# Side-chain swaps in a nanobody against a Marinobacter carrier domain

The target is a carrier domain-containing protein from Marinobacter.

Target sequence: MSSATATRDAIEAVIRSHLPNARLSAFSATARLNADLAIDSIMLLQLIVHLELEHGLRIPEEALLSHQLETIEDLEALLVATGNPEVSL

Starting nanobody, numbered sequentially along the chain: QVQLQESGGGLVQAGGSLRLSCAASERTISNYDMGWFRQGPGKEREFAAAIRASDGSTYYADSVKGRFTISRDNDKNTVYLQMNSLKPDDTAVYYCAAASLYYDYYSGRDYFKDYWGQGTQVTVSS

Structure prediction before any mutation:
């Protein structure tokens, strides 16, 4: 079993715990959120919420507006440790 | 830009019912997936219910399934959460959210947007 980043591990943990309809068996760095993992917009919203609350990881609003979000590694690259309360929820 | 405003929260006895409303302004919500999340005292925010824009299908957290019903009225630009058989554990601030995952034809990639209301308090007494 290859090692993964702490951020990628957190993403996988949230999918396992909160998104039972996702195709977690297809999880990998290059897996597409929708096409491979069956994660839709509501499921992605759940994922984003629980990453912040359970793991202290969030996506700055500016990053969402300016970056494409297709794969697990795309999501991983946009997540930062919690410290910007004005740009969240 | 979508602004969401929840209403309909309050104090209710266990076994009772409440209907929450989430009115949107500045844009129609007909193209957005809509959902309700909640955060109870000393708990993390959790998903409660959602309704999809494309086909109106609904999805519920196990903790509320069979008791809560989400619905949408596009003419009033409003989403509702009918909460029946309320329990003290349902006590929470309830947040309305709107989300979409846009496919951009020219880039060939998906983009994500989300919007949140400020929340409405529901308190269920024993």
């Amino acid at each position: 079993m290859s090692s993964a980043t702490a951020t990628r591990d957190a993403i996988e943990a949230v999918i396992r715990s909160h998104l039972p309809n996702a195709r977690l068996s297809a999880f990998s760095a290059t897996a597409r959120l929708n096409a491979d993992l069956a994660i839709d917009s509501i499921m992605l919203l759940q994922l984003i919420v629980h990453l912040e609350l359970e793991h202290g990881l969030r996506i700055p609003e500016e990053a969402l507006l300016s970056h494409q979000l297709e794969t697990i590694e795309d999501l991983e690259a946009l997540l930062v440790a919690t410290g910007n309360p004005e740009v969240s929820l | 830009q979508v602004q969401l405003q929840e209403s309909g929260g309050g104090l209710v006895q266990a076994g009772g019912s409440l209907r929450l409303s989430c009115a949107a302004s500045e844009r129609t919500i007909s193209n957005y997936d809509m959902g309700w999340f909640r955060q109870g005292p000393g708990k993390e925010r959790e998903f409660a219910a959602a309704i999809r824009a494309s086909d109106g299908s609904t999805y519920y957290a196990d903790s509320v399934k069979g008791r809560f019903t989400i619905s949408r009225d596009n003419d009033k630009n409003t989403v509702y959460l009918q909460m029946n058989s309320l329990k003290p554990d349902d006590t929470a601030v309830y947040y309305c959210a709107a989300a979409s995952l846009y496919y951009d034809y020219y880039s060939g990639r998906d983009y994500f947007k989300d919007y949140w209301g400020q929340g409405t308090q529901v308190t269920v007494s024993s």

All structures and binding effects here are computed predictions, and experiments could show something different.

## CDR3 against the target's S41–I48 stretch

Round 1 tests L101→D, replacing a CDR3 leucine that rests against target S41. With this swap, the binder is predicted to fall far below the starting design. No reliable bound arrangement emerges, possibly because a carboxylate is costly to shield from water here.

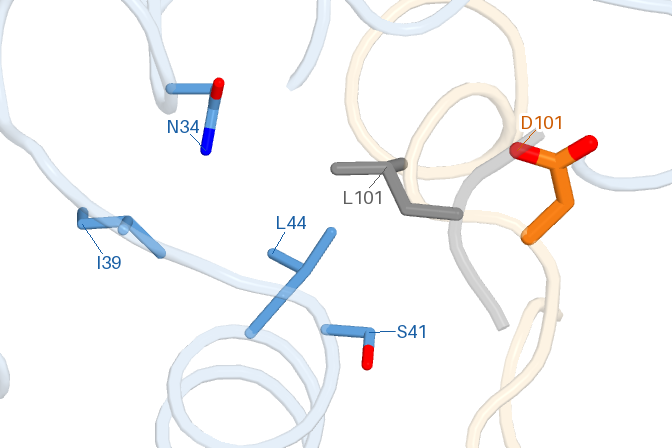
L101→D, overlaid on the earlier pose near target N34, I39, S41 and L44, with the old side chain gray, the new one orange and target residues blue. These views use one predicted model apiece and draw its polar contacts as dashes; only those that persist from model to model count as bonds in the text.

Round 2 makes A99→Y in CDR3, where alanine only grazes target S41 and L45. The prediction is that binding weakens greatly. The model cannot place this variant with confidence; the space probably fits a methyl group but not a ring.

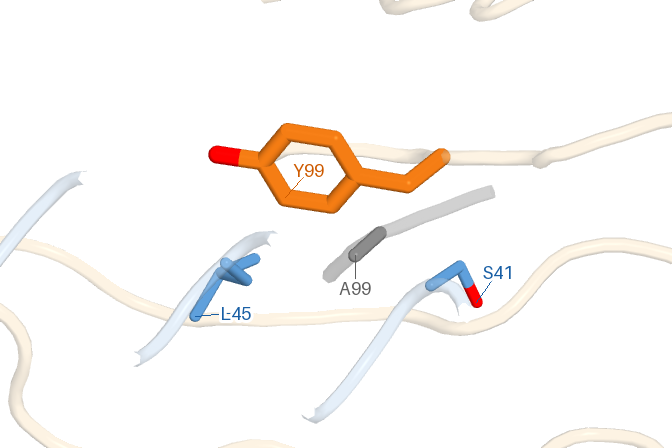
A99→Y beside target S41 and L45.

Round 3 tries F112→W. This CDR3 phenylalanine nestles among target S41, L44, L45, I48 and L64. The computed effect on binding, judged against the current lead (still the starting design), is a reduction. The binding geometry becomes uncertain, suggesting that the larger indole fits this hydrophobic patch less well.

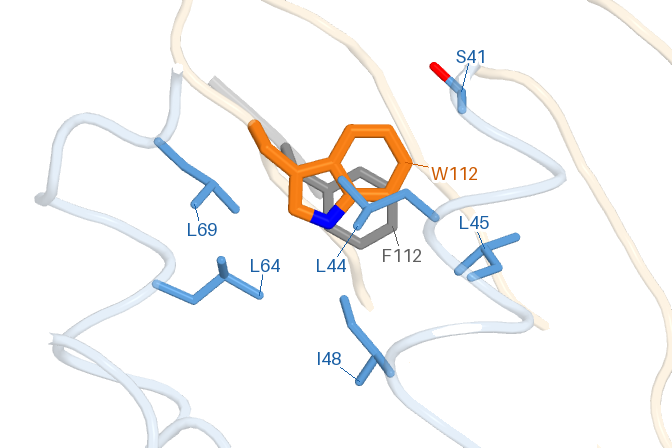
F112→W among target S41, L44, L45, I48, L64 and L69.

Round 4 replaces the binder leucine next to target S41 with a longer acid, L101→E. Taken on its own, the swap is predicted to disfavor binding strongly. Again no dependable complex forms, so negative charge or the lost leucine surface seems to matter more than chain length.

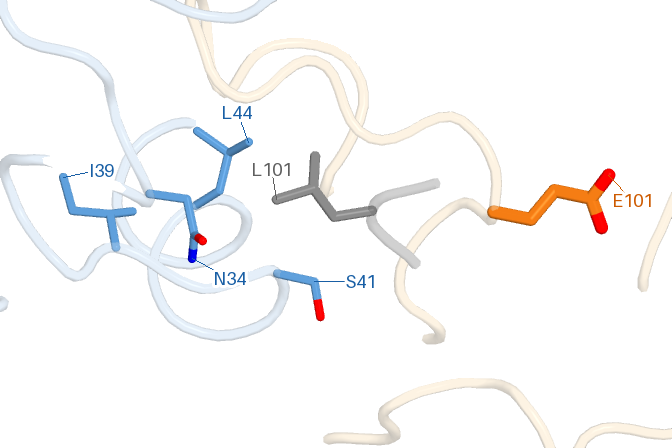
L101→E, overlaid on the earlier pose near target N34, I39, S41 and L44.

Round 5, F112→K, puts an amine in place of the ring that meets target L44, L45, I48 and L64. The modelled binder underperforms the current lead by a wide margin. Its placement is unresolved, and these nonpolar neighbors presumably offer nothing to offset a buried charge.

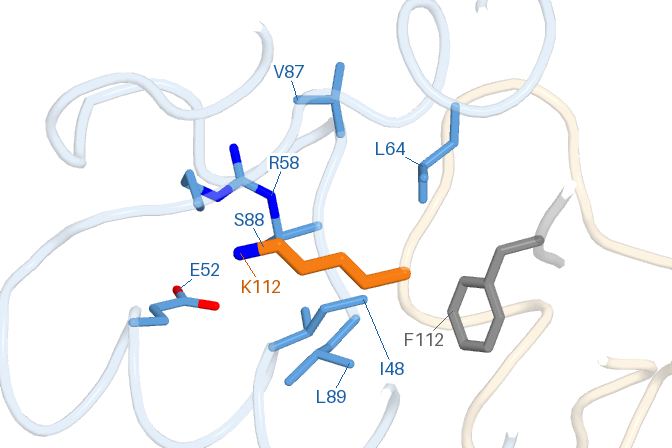
F112→K, overlaid on the earlier pose, with target I48, E52, R58, L64 and V87–L89.

Round 6 substitutes a small hydrophobe for the same ring, F112→V. Binding is expected to weaken sharply. No trustworthy pose results; valine is probably too short to span the patch.

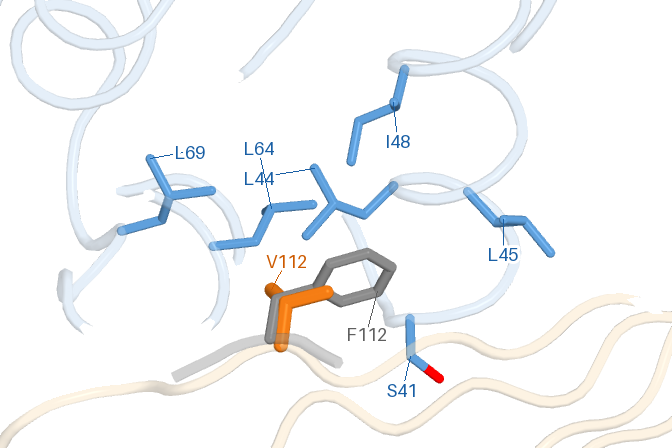
F112→V among target S41, L44, L45, I48, L64 and L69.

## CDR1 and CDR2 near target D40

Round 7 tests R52→G, at a CDR2 arginine that forms a salt bridge with target D40. The predicted effect on binding is a reduction. The model no longer settles on a complex. Glycine cannot pair with the aspartate and may also loosen the loop.

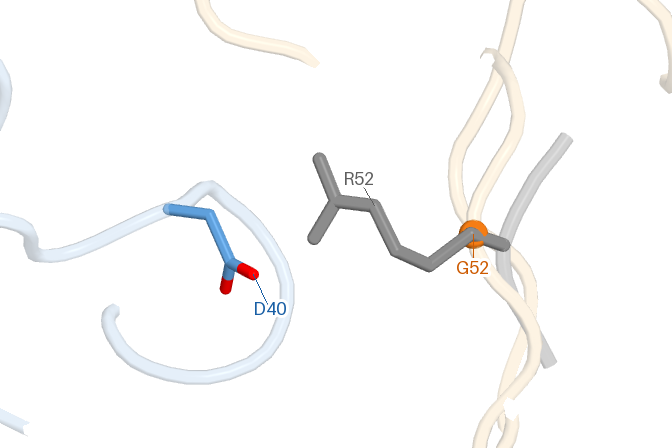
R52→G opposite target D40.

Round 8 makes D33→P in CDR1, where aspartate hydrogen-bonds to target S41 and contacts I42. By itself, the swap heavily disfavors binding in the model. The bound pose is uncertain. Proline lacks hydrogen-bonding side-chain atoms and constrains the backbone, either of which could be responsible.

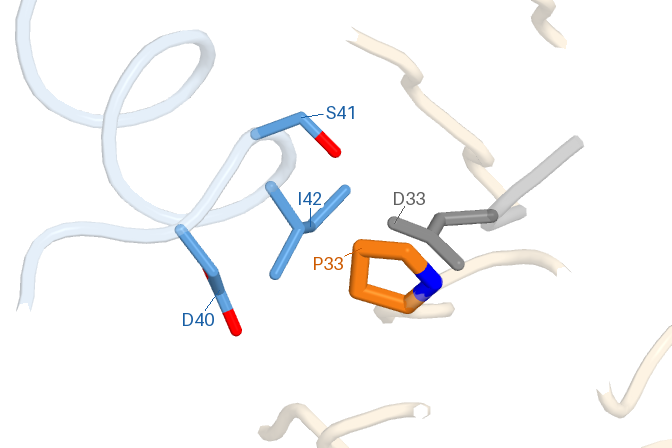
D33→P near target D40, S41 and I42.

## CDR3 at the hydrophobic patch and the H67–E70 loop

Round 9 tries F112→T, at the ring lying against target L44, L45, I48 and L64. With threonine in place, predicted binding is far poorer than the current lead's. No convincing pose appears, likely because a short, partly polar side chain leaves the patch unfilled.

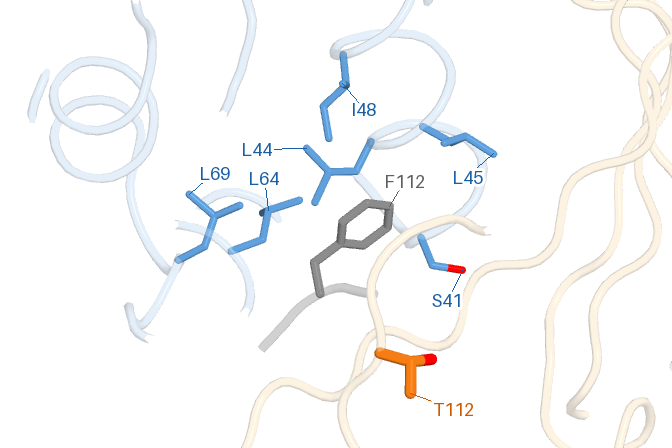
F112→T, overlaid on the earlier pose among target S41, L44, L45, I48, L64 and L69.

Round 10 tests R109→H. This CDR3 arginine lies against target Q68, hydrogen-bonds to it and forms a salt bridge with E70. The prediction is that binding strengthens, and the variant becomes the current lead. Histidine keeps both interactions with Q68 but gives up the salt bridge, which thus seems dispensable. The contacts alone do not explain the gain.

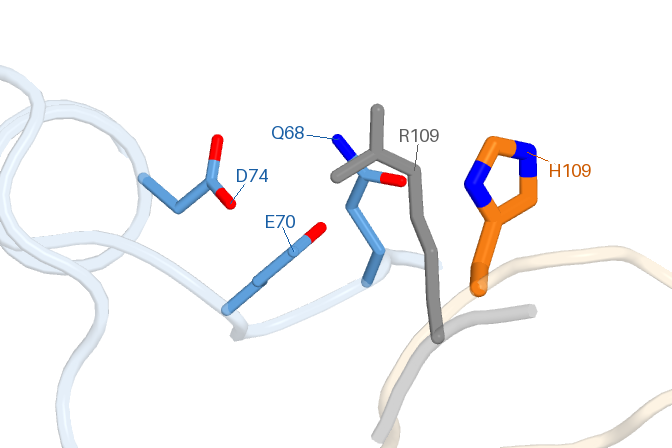
R109→H near target Q68, E70 and D74.

Round 11 makes D110→Y. The binder's aspartate shares a backbone-to-backbone hydrogen bond with target L69 and sits against the like-charged E70. The computed effect on binding is an improvement, so Y110 joins H109 in the current lead. Tyrosine retains the backbone bond and the E70 contact, and relief of charge repulsion is the likely benefit. Nearby, a backbone hydrogen bond to target S41 shifts from binder A99 to L101.

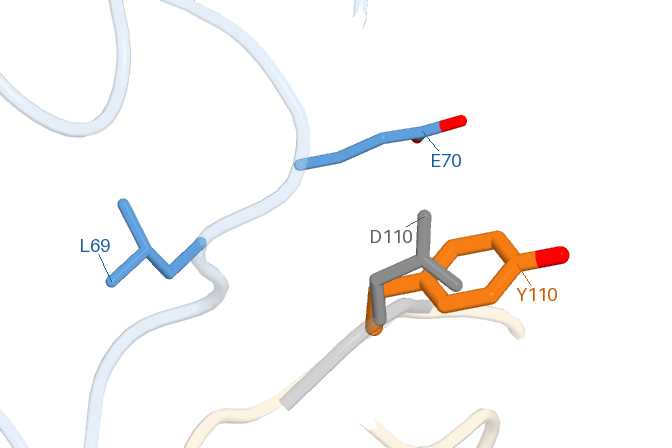
D110→Y beside target L69 and E70.

Round 12 tests F112→R, at a ring whose target neighbors now include L69 as well as S41, L44, L45, I48 and L64. Alone, this swap is predicted to disfavor binding severely. The complex is poorly defined; arginine has the reach, but its charge probably conflicts with the nonpolar surroundings.

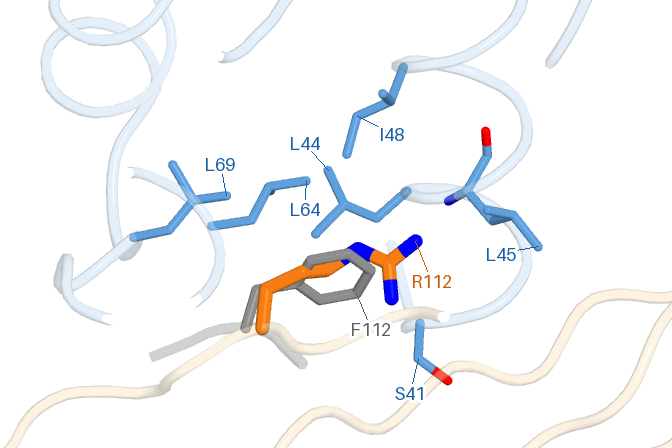
F112→R among target S41, L44, L45, I48, L64 and L69.

Round 13 tries Y111→N, at a CDR3 tyrosine that leans on target H67 in the current lead. With asparagine there, the binder is expected to underperform that lead. The smaller side chain only brushes H67, suggesting that the ring provides useful contact area.

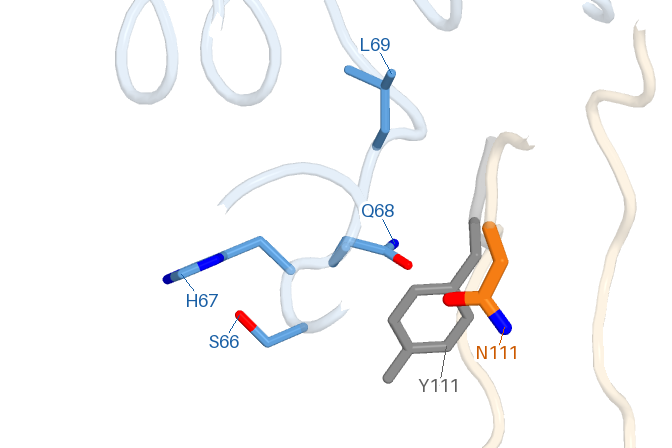
Y111→N alongside target S66, H67, Q68 and L69.

Round 14, F112→E, introduces an acid where the ring contacts the target's leucine-rich patch. The model indicates much weaker binding and yields no credible pose. Charge of either sign appears unsuited to this site.

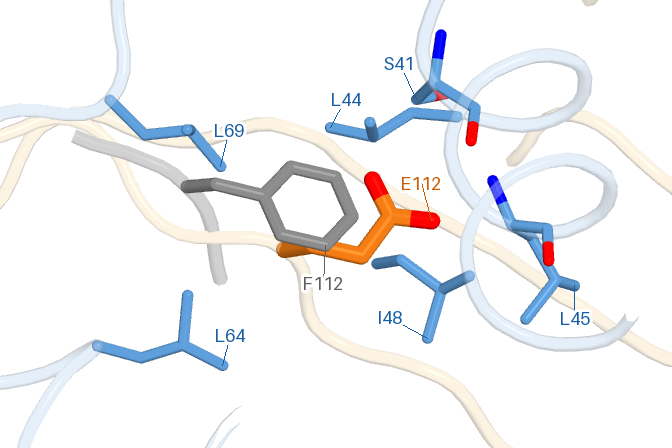
F112→E among target S41, L44, L45, I48, L64 and L69.

## CDR2 facing target D40–Q46

Round 15 makes Y59→W. This CDR2 tyrosine hydrogen-bonds to target D40 and lies against D40 and M43. The predicted effect on binding is a large reduction. Tryptophan touches D40 and I42, but loses the hydrogen bond and the M43 contact. Elsewhere, binder D33 and L101 lose interactions with target S41, while framework E44 moves from target L53 toward the like-charged E54 and framework R45 meets target V49. The bulkier ring may shift the whole binder.

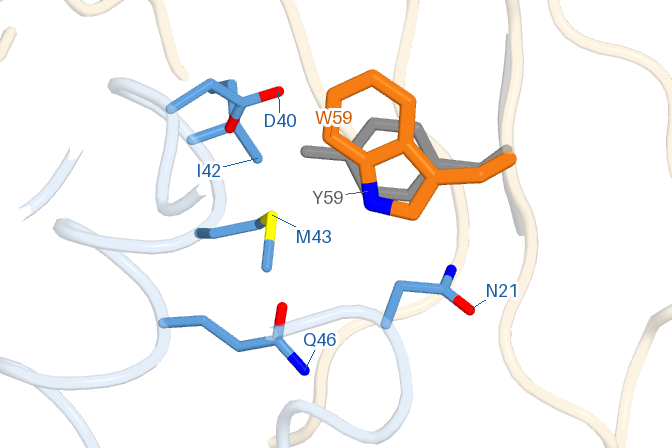
Y59→W near target N21, D40, I42, M43 and Q46.

Round 16 replaces the same tyrosine, the partner of target D40 and M43, by Y59→I. In isolation, the swap is computed to disfavor binding. Isoleucine makes no persistent target contact. Binder L101 gains contact with target S41, but D33, F37 and E44 lose theirs with target S41, I42 and L53, respectively, and E44 again nears target E54. A side chain here may need a polar group that reaches the target.

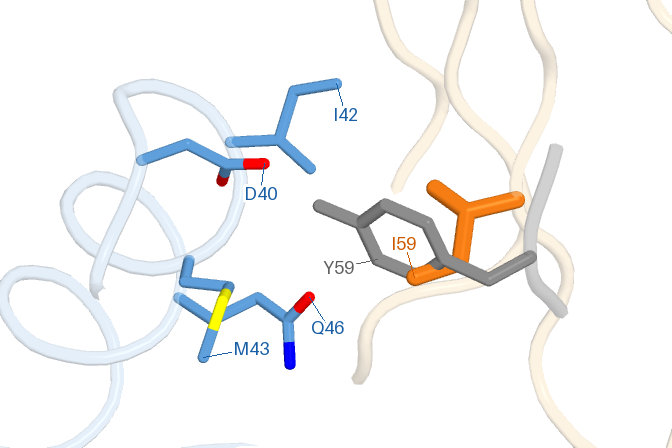
Y59→I near target D40, I42, M43 and Q46.

Round 17 tests Y59→R, again removing the ring that engages target D40 and M43. With arginine in place, the binder is predicted to outbind the current lead, and the swap is carried forward. R59 trades the tyrosine's contacts for a hydrogen bond to target Q46. Its long, flexible chain plausibly supplies a polar anchor that neither tryptophan nor isoleucine achieves.

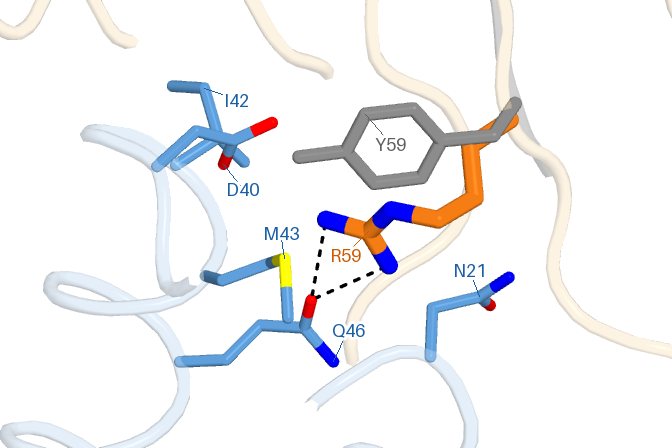
Y59→R near target N21, D40, I42, M43 and Q46.

## CDR3 beside target S41 and E70

Round 18 tries S100→N, at a CDR3 serine in marginal contact with target S41. Binding is expected to stay about the same, and the current lead keeps serine. Asparagine's contact is equally faint, so this side chain probably contributes little.

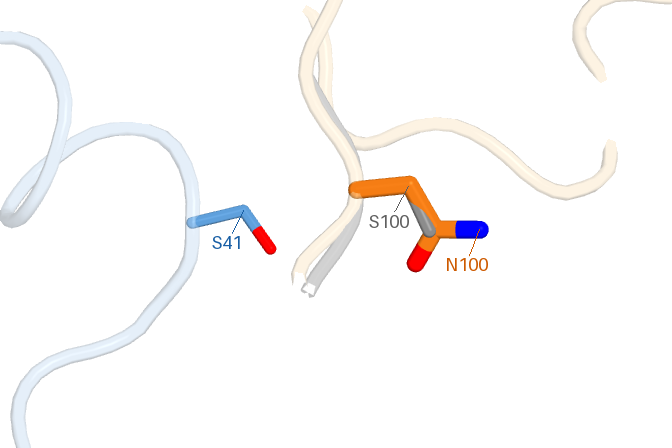
S100→N near target S41.

Round 19 makes Y110→R, where the binder's tyrosine rests on target E70 and bonds through its backbone to L69. The modelled effect on binding is roughly neutral, and tyrosine stays. Arginine preserves both interactions and adds a salt bridge with E70. Removing the original negative charge therefore seems to matter more than adding a positive one, perhaps because water competes for the ion pair.

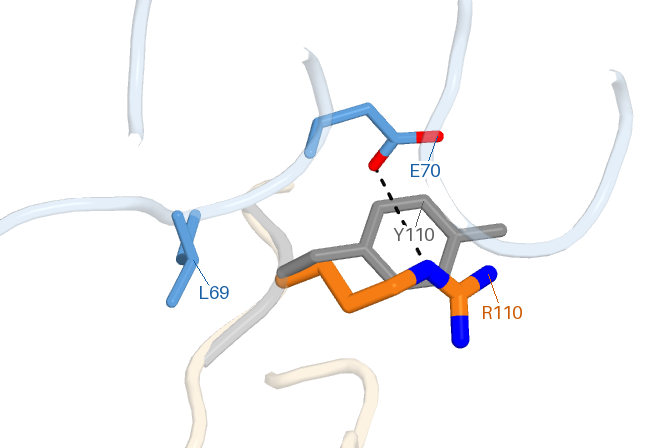
Y110→R beside target L69 and E70.

## What the target favors

The best design combines R109→H, D110→Y and Y59→R. It has a confidently modelled interface and is predicted to bind far better than the starting nanobody.

Its sequence is: QVQLQESGGGLVQAGGSLRLSCAASERTISNYDMGWFRQGPGKEREFAAAIRASDGSTRYADSVKGRFTISRDNDKNTVYLQMNSLKPDDTAVYYCAAASLYYDYYSGHYYFKDYWGQGTQVTVSS

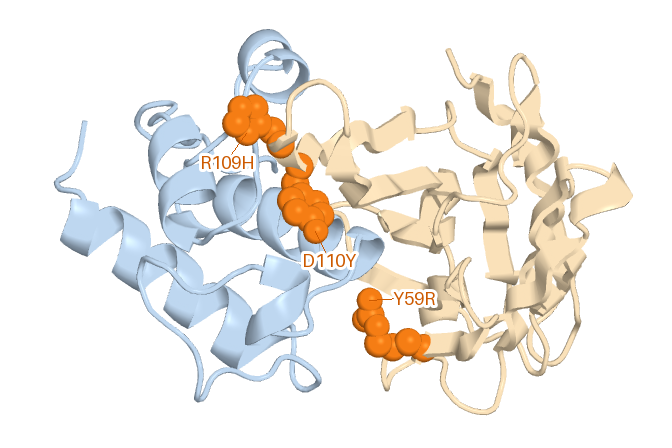
The final complex, with the target pale blue, the binder pale orange and side chains that differ from the start as orange spheres.

The predictions favor phenylalanine at binder position 112, against the target patch of L44, L45, I48, L64 and L69; larger, smaller and charged replacements all fare worse. Around target S41, they favor a small residue at 99, leucine over an acid at 101 and aspartate over proline at 33, while 100 accepts serine or asparagine. Binder framework residues F37, F47 and W116, none of them varied, cover target I42, L45, Q46 and V49.

Along the target's H67–E70 loop, the predictions favor histidine at binder 109 for Q68, a ring at 111 for H67, and tyrosine or arginine at 110, whose backbone bonds to L69. In CDR2, they favor arginine at 52 to pair with target D40 and at 59 to reach Q46. The features to avoid are charge in the hydrophobic patch, an acid facing target E70, a bulky ring at binder 99, and tryptophan or isoleucine at 59.